# Antibody mutations at a fungal bromodomain

A tyrosine stands out on one loop of our target, offering a binder both an aromatic ring to pack against and a hydroxyl for hydrogen bonding. It belongs to a bromodomain-containing protein from Favolaschia claudopus, possibly shown here as a single domain.

Target sequence: MDMGQWLFCSATILKLKKQNFAYPFLRPVDYVMLCLPQYPSIVRNPMDLSTIERKLESSNPEHLDSNPDHPRYLNVDEYIADVRLMVNNCLLFNGPENPVSGMAKRLEEAFDEEIKNIPAPGEVWRWSNCCSGSCSLTL

Starting antibody Fv: VH: QVQLVQSGAEVKKPGSSVKVSCKASGYTSEFELINWVRQAPGQGLEWMGRVDPYTGDTDYAEKFKKRVTITADKSTSTAYMELSSLRSEDTAVYYCARTGLFGGIFDYWGQGTLVTVSS VL: EIVLTQSPDFQSVTPKEKVTITCSANSAIKYLYWYQQKPDQSPKLWVHGTSILQSGVPSRFSGSGSGTDFTLTINSLEAEDAATYYCHHQSSDSSTFGGGTKVEIK

Co-folded model of the target and the binder:
């Protein structure tokens, strides 16, 4: 994952976290507190936005985390797979009709719209002025 | 332990409105939906609608969509159901009920609020 | 929109006999809930996740089914089981109850 891709993926996660319907996905599912004892047997590989964000922090090309106990993304495809995993875990456990699964699909739609502009390897991605209310890819 | 406590019984005239409150007390999770369900005398359970107290988003049953407004106040942990243009067939016990956002594993019912619509 | 059709509307059953209540959905659903309601009481969650008995529910109750067809069974009816039973489904934009099945002791 190069610097342009890393910046783009990091910005995308921050945009997703700001969505009103993202709140169920901000932290790992606390199946003990929610009294969902079957959750870990059904969802074998849990995923959430905070875990994705932590893995992105470990993936900064200028400050790669070399600690083997800290997972990181080698490429954009691994990052995308984690977003898909988060959504698919919700559909698997709750079923497609459940309200929270509707929220997961809305989150995935927002993600899909953002990644249409994901930079190719070696493309220079630059922050536009986000303080003016918009961010864009500049090549 | 969660408890749902509803406002008291009301007697209303046809054409008026009623607003029933449902206060959550005890430990609550932000991953919950508050539903409103009514039951006319000798009849079954009829879902009216629900609110997500975190987002304010609502879903209404088609039958009630034009007459019901469901709201939530996060600061007081209270949900409200307002039914307008009351008719005699709206005489019922109105329940609030909580369902879990994840898997629906937690379900608590209020004690019910009798609304009587008579001239 | 999911519609739940419950059958029968009413059963009068001899004590110790088997009770079977059916709930049919108009399209496939993953989870169904059952509620017990006695006169002048709020409904109580009885079975969740189609087949998982709520705490304190006697083992003579069982829930089963998948797709569009679900059942609640009382293997040997006790006097305290006389009540009205409702099936329930929650979806992304709605929630639906079956019409109810009143069970009486014969």
């Amino acid at each position: 994952m190069d610097m342009g891709q890393w910046l783009f993926c990091s910005a995308t996660i921050l945009k997703l976290k700001k969505q009103n319907f993202a709140y169920p996905f901000l932290r790992p599912v606390d199946y003990v507190m929610l009294c969902l004892p079957q959750y870990p047997s059904i969802v074998r590989n849990p995923m959430d936005l905070s875990t994705i964000e932590r893995k992105l922090e470990s993936s900064n090309p200028e400050h790669l985390d070399s600690n083997p106990d800290h997972p990181r993304y080698l490429n954009v495809d691994e990052y995308i797979a984690d977003v898909r995993l988060m959504v698919n875990n919700c559909l698997l456990f709750n079923g497609p009709e459940n309200p929270v699964s509707g929220m997961a699909k809305r989150l995935e739609e927002a993600f899909d719209e953002e990644i249409k502009n994901i930079p190719a390897p070696g493309e220079v991605w630059r922050w536009s002025n986000c303080c003016s209310g918009s961010c864009s890819l500049t090549l | 332990q969660v408890q749902l406590v509803q406002s008291g019984a009301e007697v209303k005239k046809p054409g008026s409105s009623v607003k029933v409150s449902c206060k959550a007390s005890g430990y609550t999770s932000e991953f919950e939906l508050i539903n409103w369900v009514r039951q006319a005398p000798g009849q079954g359970l009829e879902w009216m609608g629900r609110v997500d107290p975190y987002t304010g988003d609502t879903d209404y049953a088609e039958k009630f969509k034009k007459r019901v407004t469901i709201t939530a106040d996060k600061s007081t942990s209270t949900a409200y159901m307002e039914l307008s243009s009351l008719r005699s067939e709206d005489t019922a016990v109105y329940y609030c009920a909580r369902t879990g956002l994840f898997g629906g594993i937690f379900d608590y019912w209020g004690q019910g609020t009798l609304v009587t619509v008579s001239s | 929109e999911i519609v739940l059709t419950q059958s029968p509307d009413f059963q009068s059953v001899t004590p110790k006999e088997k009770v079977t209540i059916t709930c049919s959905a108009n399209s496939a659903i993953k989870y169904l809930y059952w509620y017990q309601q006695k006169p002048d009481q709020s409904p109580k969650l009885w079975v969740h996740g189609t087949s998982i008995l709520q705490s304190g529910v006697p083992s003579r109750f069982s829930g089963s089914g998948s797709g569009t067809d679900f059942t609640l069974t009382i293997n040997s009816l006790e006097a305290e089981d006389a009540a009205t039973y409702y099936c329930h489904h929650q979806s992304s934009d709605s929630s639906t109850f079956g019409g109810g099945t009143k069970v009486e002791i014969k």

Every structure here is a model, and every effect on binding is predicted from those models rather than measured. Numbering runs sequentially along each chain, without an antibody scheme. Binder residues carry VH or VL, and we compare each mutant with the incumbent, the best design so far.

At the start, the VH loops meet target Tyr23 and a hydrophobic patch including Pro24, Leu34, Val100 and Met103. The third VL loop lies against target Glu97 and Pro99.

## VH Leu33Thr/Tyr54Phe/Phe102His

We begin with VH Leu33Thr/Tyr54Phe/Phe102His, which ranks far worse. In the incumbent, VH Leu33 rests on target Pro99, VH Tyr54 on target Tyr23, and VH Phe102 among target Pro24, Leu34, Leu36 and Val100. The mutant cannot be placed reliably. Added polarity against nonpolar surfaces may be the cost, but we cannot blame any single mutation.

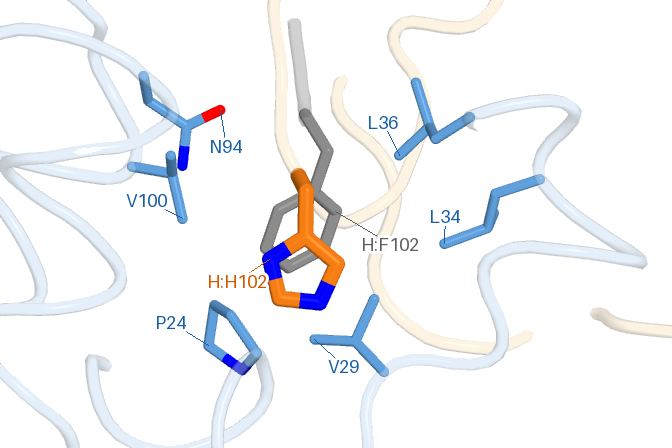
VH Phe102His near target Pro24, Leu34, Leu36 and Val100, with the old side chain gray, the new one orange and target residues blue. The close-ups each come from a single predicted structure, whose polar contacts are dashed; the discussion ignores those that don't recur across predictions.

## VH Asp52Asn

VH Asp52Asn, in CDR-H2, is predicted to weaken binding sharply. The aspartate hydrogen-bonds to target Tyr23, while the mutant gives no dependable structure to inspect. Since asparagine is nearly the same size, the result suggests that the charged carboxylate, a stronger hydrogen-bond acceptor, matters here.

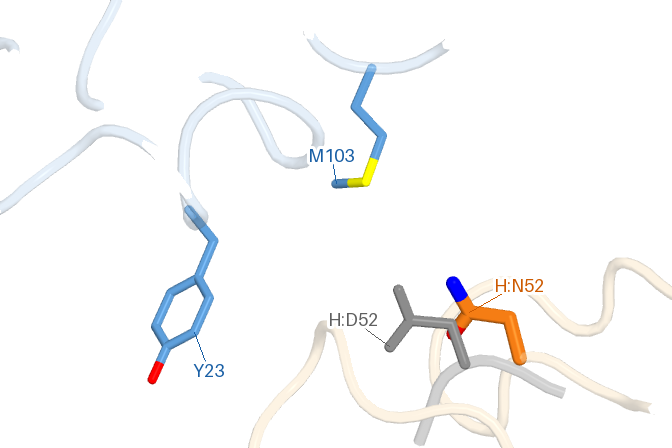
VH Asp52Asn beside target Tyr23 and Met103.

## VH Asp57Glu with VL Lys30Arg/Ser92Pro

Combining VH Asp57Glu with VL Lys30Arg/Ser92Pro gives a better predicted binder, our new incumbent. The longer VH Glu57 keeps the salt bridge to target Arg106. VL Lys30 hydrogen-bonds to the backbone of target Leu92, whereas the arginine lies against target Gly95 and makes a backbone hydrogen bond to target Glu97. VL Pro92, lacking an amide hydrogen, exchanges serine's backbone bond with that glutamate for packing. The credit belongs to the set.

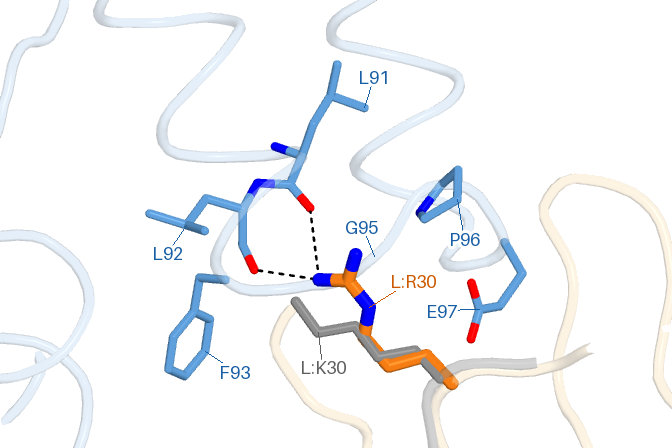
VL Lys30Arg alongside target Leu92, Gly95, Pro96 and Glu97.

## VH Asp52Leu

With VH Asp52Leu, the design comes out far behind in the prediction. Leucine's side chain cannot reproduce the hydrogen bond to target Tyr23, and no trustworthy arrangement emerges. Neither an amide nor a hydrocarbon substitutes for this aspartate, which again points to its carboxylate.

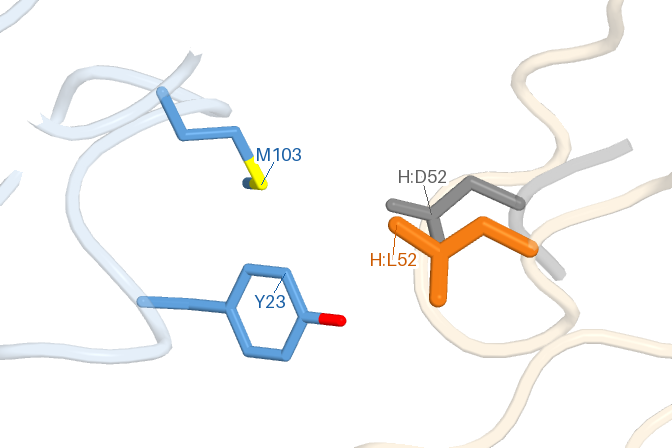
VH Asp52Leu with target Tyr23 and Met103.

## VH Ser29Asn

VH Ser29Asn, in CDR-H1, leaves predicted binding about the same. Serine has no lasting contact, and asparagine only grazes target Met33 and Leu34. The position seems too peripheral for this swap to matter, and the incumbent stays.

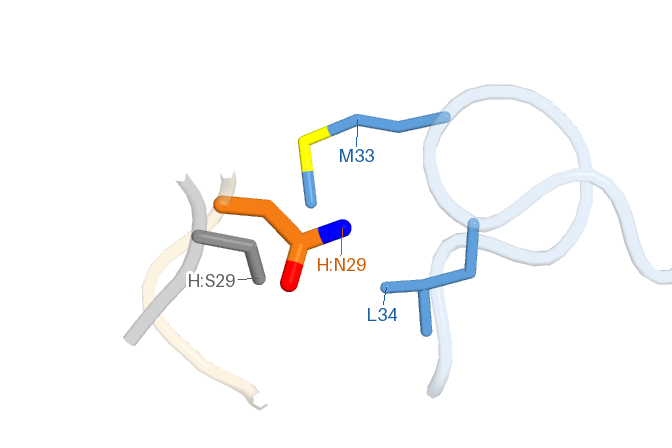
VH Ser29Asn near target Met33 and Leu34.

## VH Gly100Arg

In CDR-H3, VH Gly100Arg is predicted to boost binding and is carried forward. Where glycine makes no consistent contact, arginine hydrogen-bonds to the backbone of target Leu34. Its long side chain, tipped with donors, plausibly suits a carbonyl otherwise out of reach. Elsewhere, VL His89 gains a hydrogen bond to target Glu97.

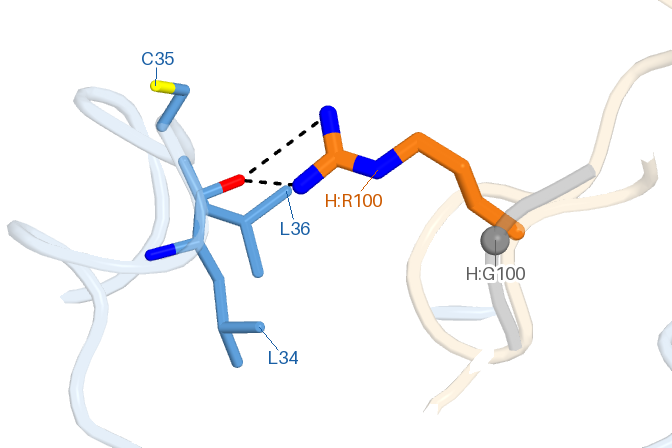
VH Gly100Arg beside target Leu34, Cys35 and Leu36.

## VH Gly103Asn

Further along that loop, VH Gly103Asn makes a much poorer predicted binder. Glycine forms a backbone hydrogen bond to target Asn94, but asparagine merely brushes target Asn94 and Asn98. Although VH Leu101 gains a backbone bond to target Asn98, VH Phe102 loses its packing against target Pro24. We can infer that a side chain here shifts the loop.

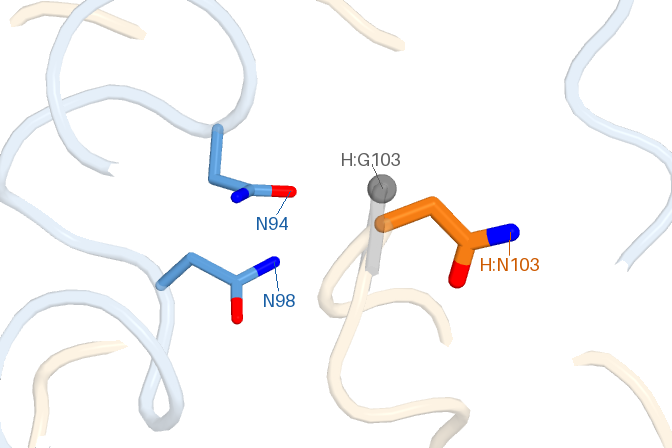
VH Gly103Asn with target Asn94 and Asn98.

## VH Phe31Val/Arg100Tyr with VL Ile29Ala

Together, VH Phe31Val/Arg100Tyr and VL Ile29Ala are predicted to diminish binding greatly. In the incumbent, VH Phe31 covers target Tyr23 and Leu34, VH Arg100 bonds to the latter's backbone, and VL Ile29 just reaches target Glu97. The mutant's placement is too uncertain to read. Losing the phenyl ring or the arginine could each hurt, but their effects are not separated.

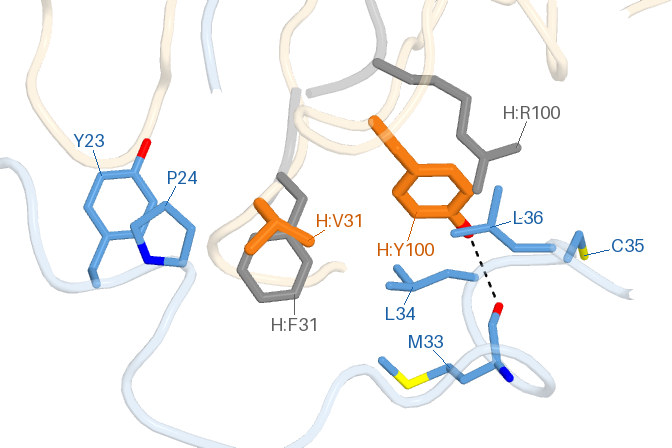
VH Phe31Val/Arg100Tyr near target Tyr23, Pro24 and Leu34.

## VH Glu57Asp with VL Pro92Ser

VH Glu57Asp with VL Pro92Ser restores two starting residues and ranks worse. The salt bridge to target Arg106 survives. VL Ser92 recovers its backbone bond with target Glu97 in place of proline's packing against target Glu97 and Gly102, while VL Tyr31 loses its own backbone bond to that glutamate. So VH Glu57 and VL Pro92 earn their place as a pair, though either might dominate.

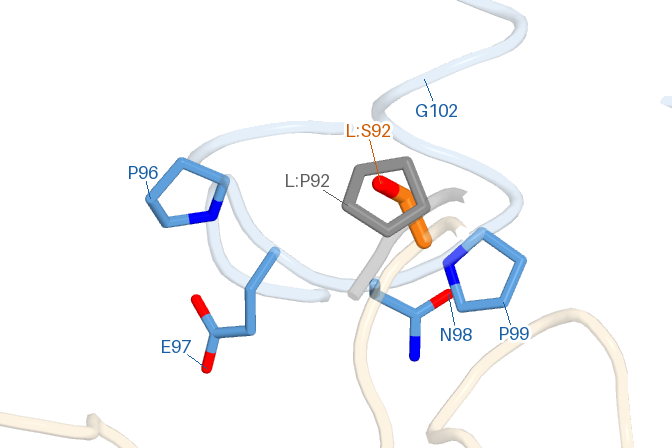
VL Pro92Ser beside target Glu97, Pro99 and Gly102.

## VH Arg100His/Leu101Ala with VL Gln90Asn

The mutant carrying VH Arg100His/Leu101Ala and VL Gln90Asn ranks far worse. The original residues all make contacts: VH Arg100 with the backbone of target Leu34, VH Leu101 with target Tyr23, Pro24, Val100 and Met103, and VL Gln90 with target Pro99. Every replacement is shorter and may fail to reach, although we have no credible model of the mutant to check.

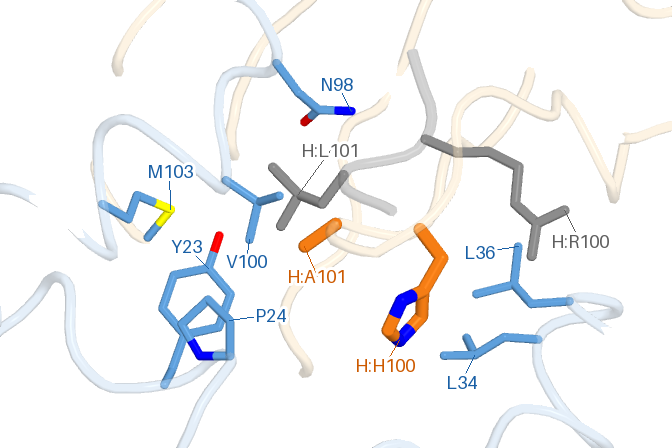
VH Arg100His/Leu101Ala among target Tyr23, Leu34, Val100 and Met103.

## VH Phe31Tyr/Arg50Asp

VH Phe31Tyr/Arg50Asp comes out behind in the prediction. The new ring retains target Tyr23 and Leu34 and adds Pro24. VH Asp50 loses arginine's glancing contact with target Pro99, which VH Thr99 now packs against. Hydrogen bonds disappear between VH Gly103 and target Asn94, and between VL His89 and target Glu97. The charge reversal might disturb neighbouring loops, but the added hydroxyl could also be responsible.

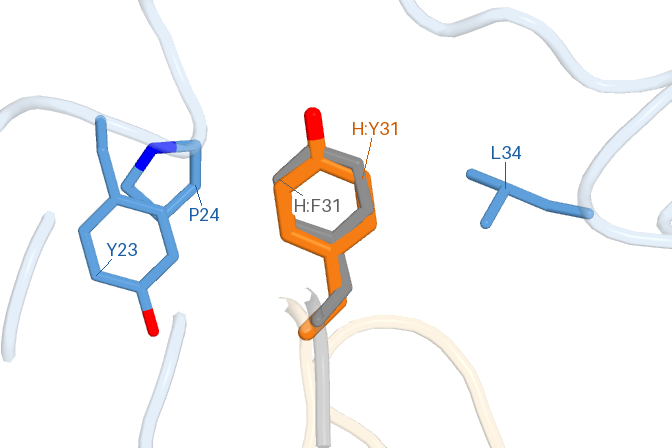
VH Phe31Tyr with target Tyr23, Pro24 and Leu34.

## VH Leu101Trp

VH Leu101Trp is predicted to weaken binding severely. Leucine nestles among target Tyr23, Pro24, Val100 and Met103, whereas the tryptophan mutant finds no convincing fit. Both residues are hydrophobic, so the indole is probably too bulky for this space.

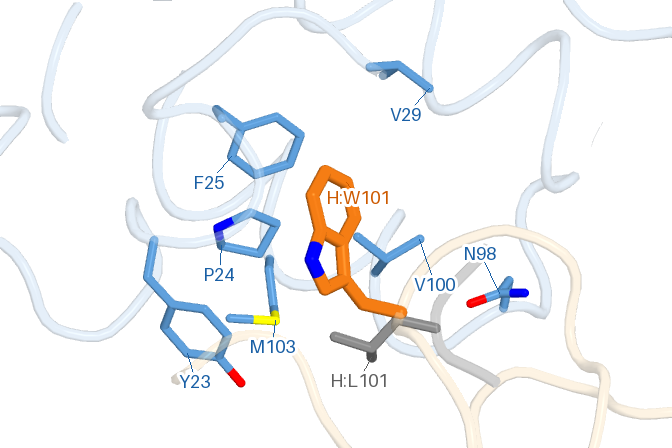
VH Leu101Trp among target Tyr23, Pro24, Val100 and Met103.

## VL Tyr31Ser

In CDR-L1, VL Tyr31Ser ranks better and becomes the incumbent. The backbone hydrogen bond to target Glu97 persists without the ring. VL Arg30 now packs against that glutamate, while VL His89 loses its hydrogen bond to it. A smaller residue may let the loop settle, but these contacts do not clearly explain the gain.

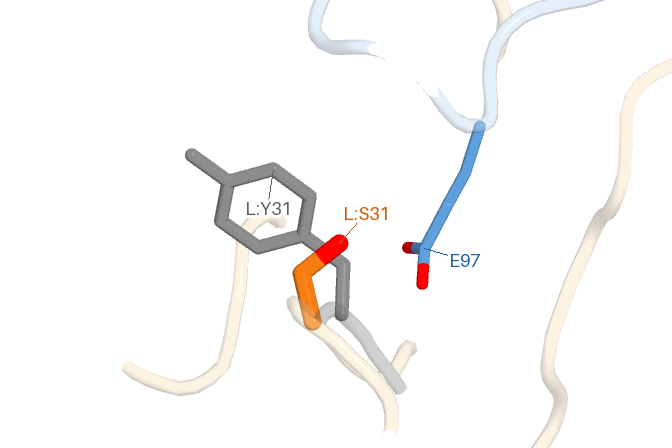
VL Tyr31Ser beside target Glu97.

## VH Glu32Ile/Thr55Val

VH Glu32Ile/Thr55Val is predicted to strengthen binding, and both mutations are kept. VH Glu32 has no stable contact, and the isoleucine only skims target Tyr23. VH Val55 packs against target Asn20 and Tyr23, as the similarly shaped threonine does. VH Glu57 gains packing with target Asn20 and VL Ser31 adds a hydrogen bond to target Glu97, while VH Glu30 loses a backbone bond to target Tyr23. Less polar surroundings may suit that aromatic ring, though neither mutation is tested alone.

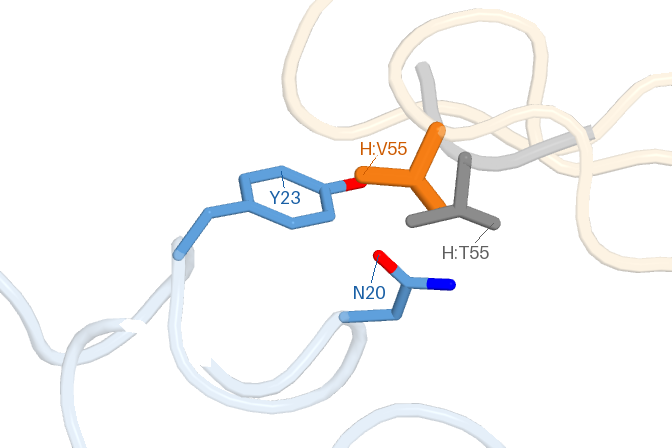
VH Thr55Val next to target Asn20 and Tyr23.

## VH Glu32Ile/Thr55Val/Asp57Glu/Gly100Arg with VL Lys30Arg/Tyr31Ser/Ser92Pro

These accumulated mutations give the best design overall, which ranks far better than the start and has a confidently modelled interface.

Final sequence: VH: QVQLVQSGAEVKKPGSSVKVSCKASGYTSEFILINWVRQAPGQGLEWMGRVDPYVGETDYAEKFKKRVTITADKSTSTAYMELSSLRSEDTAVYYCARTRLFGGIFDYWGQGTLVTVSS VL: EIVLTQSPDFQSVTPKEKVTITCSANSAIRSLYWYQQKPDQSPKLWVHGTSILQSGVPSRFSGSGSGTDFTLTINSLEAEDAATYYCHHQSPDSSTFGGGTKVEIK

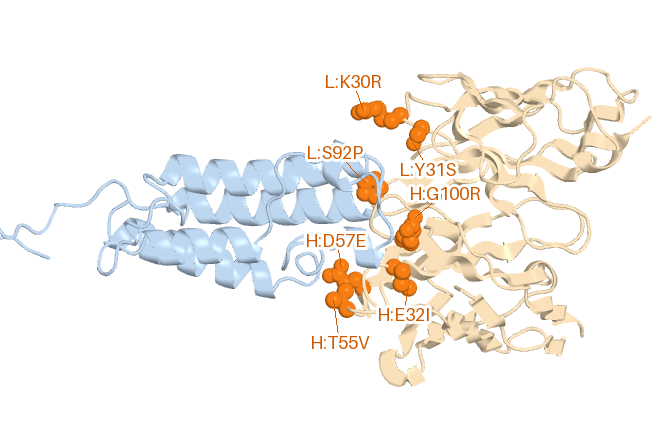
The whole final complex, with the target pale blue, the binder pale orange and side chains that differ from the start as orange spheres.

So what does this target want? Around target Tyr23, the predictions favor aspartate at VH 52 for hydrogen bonding, with packing from aromatic VH Phe31 and Tyr54 and compact VH Val55. On the hydrophobic patch, they favor medium-sized VH Leu101 and aromatic VH Phe102. Flanking these, VH Arg100 reaches the backbone of target Leu34, and VH Gly103 offers its own backbone to target Asn94.

An acid at VH 57 pairs with target Arg106, while VL Arg30, Ser31 and Pro92 gather around target Glu97. Among the retained mutations, only VH Gly100Arg and VL Tyr31Ser are supported individually.

The predictions argue against asparagine or leucine at VH 52, a bulky indole at VH 101 and asparagine at VH 103. More tentatively, because those mutations come in groups, they discourage shrinking the hydrophobic contact residues or making them more polar.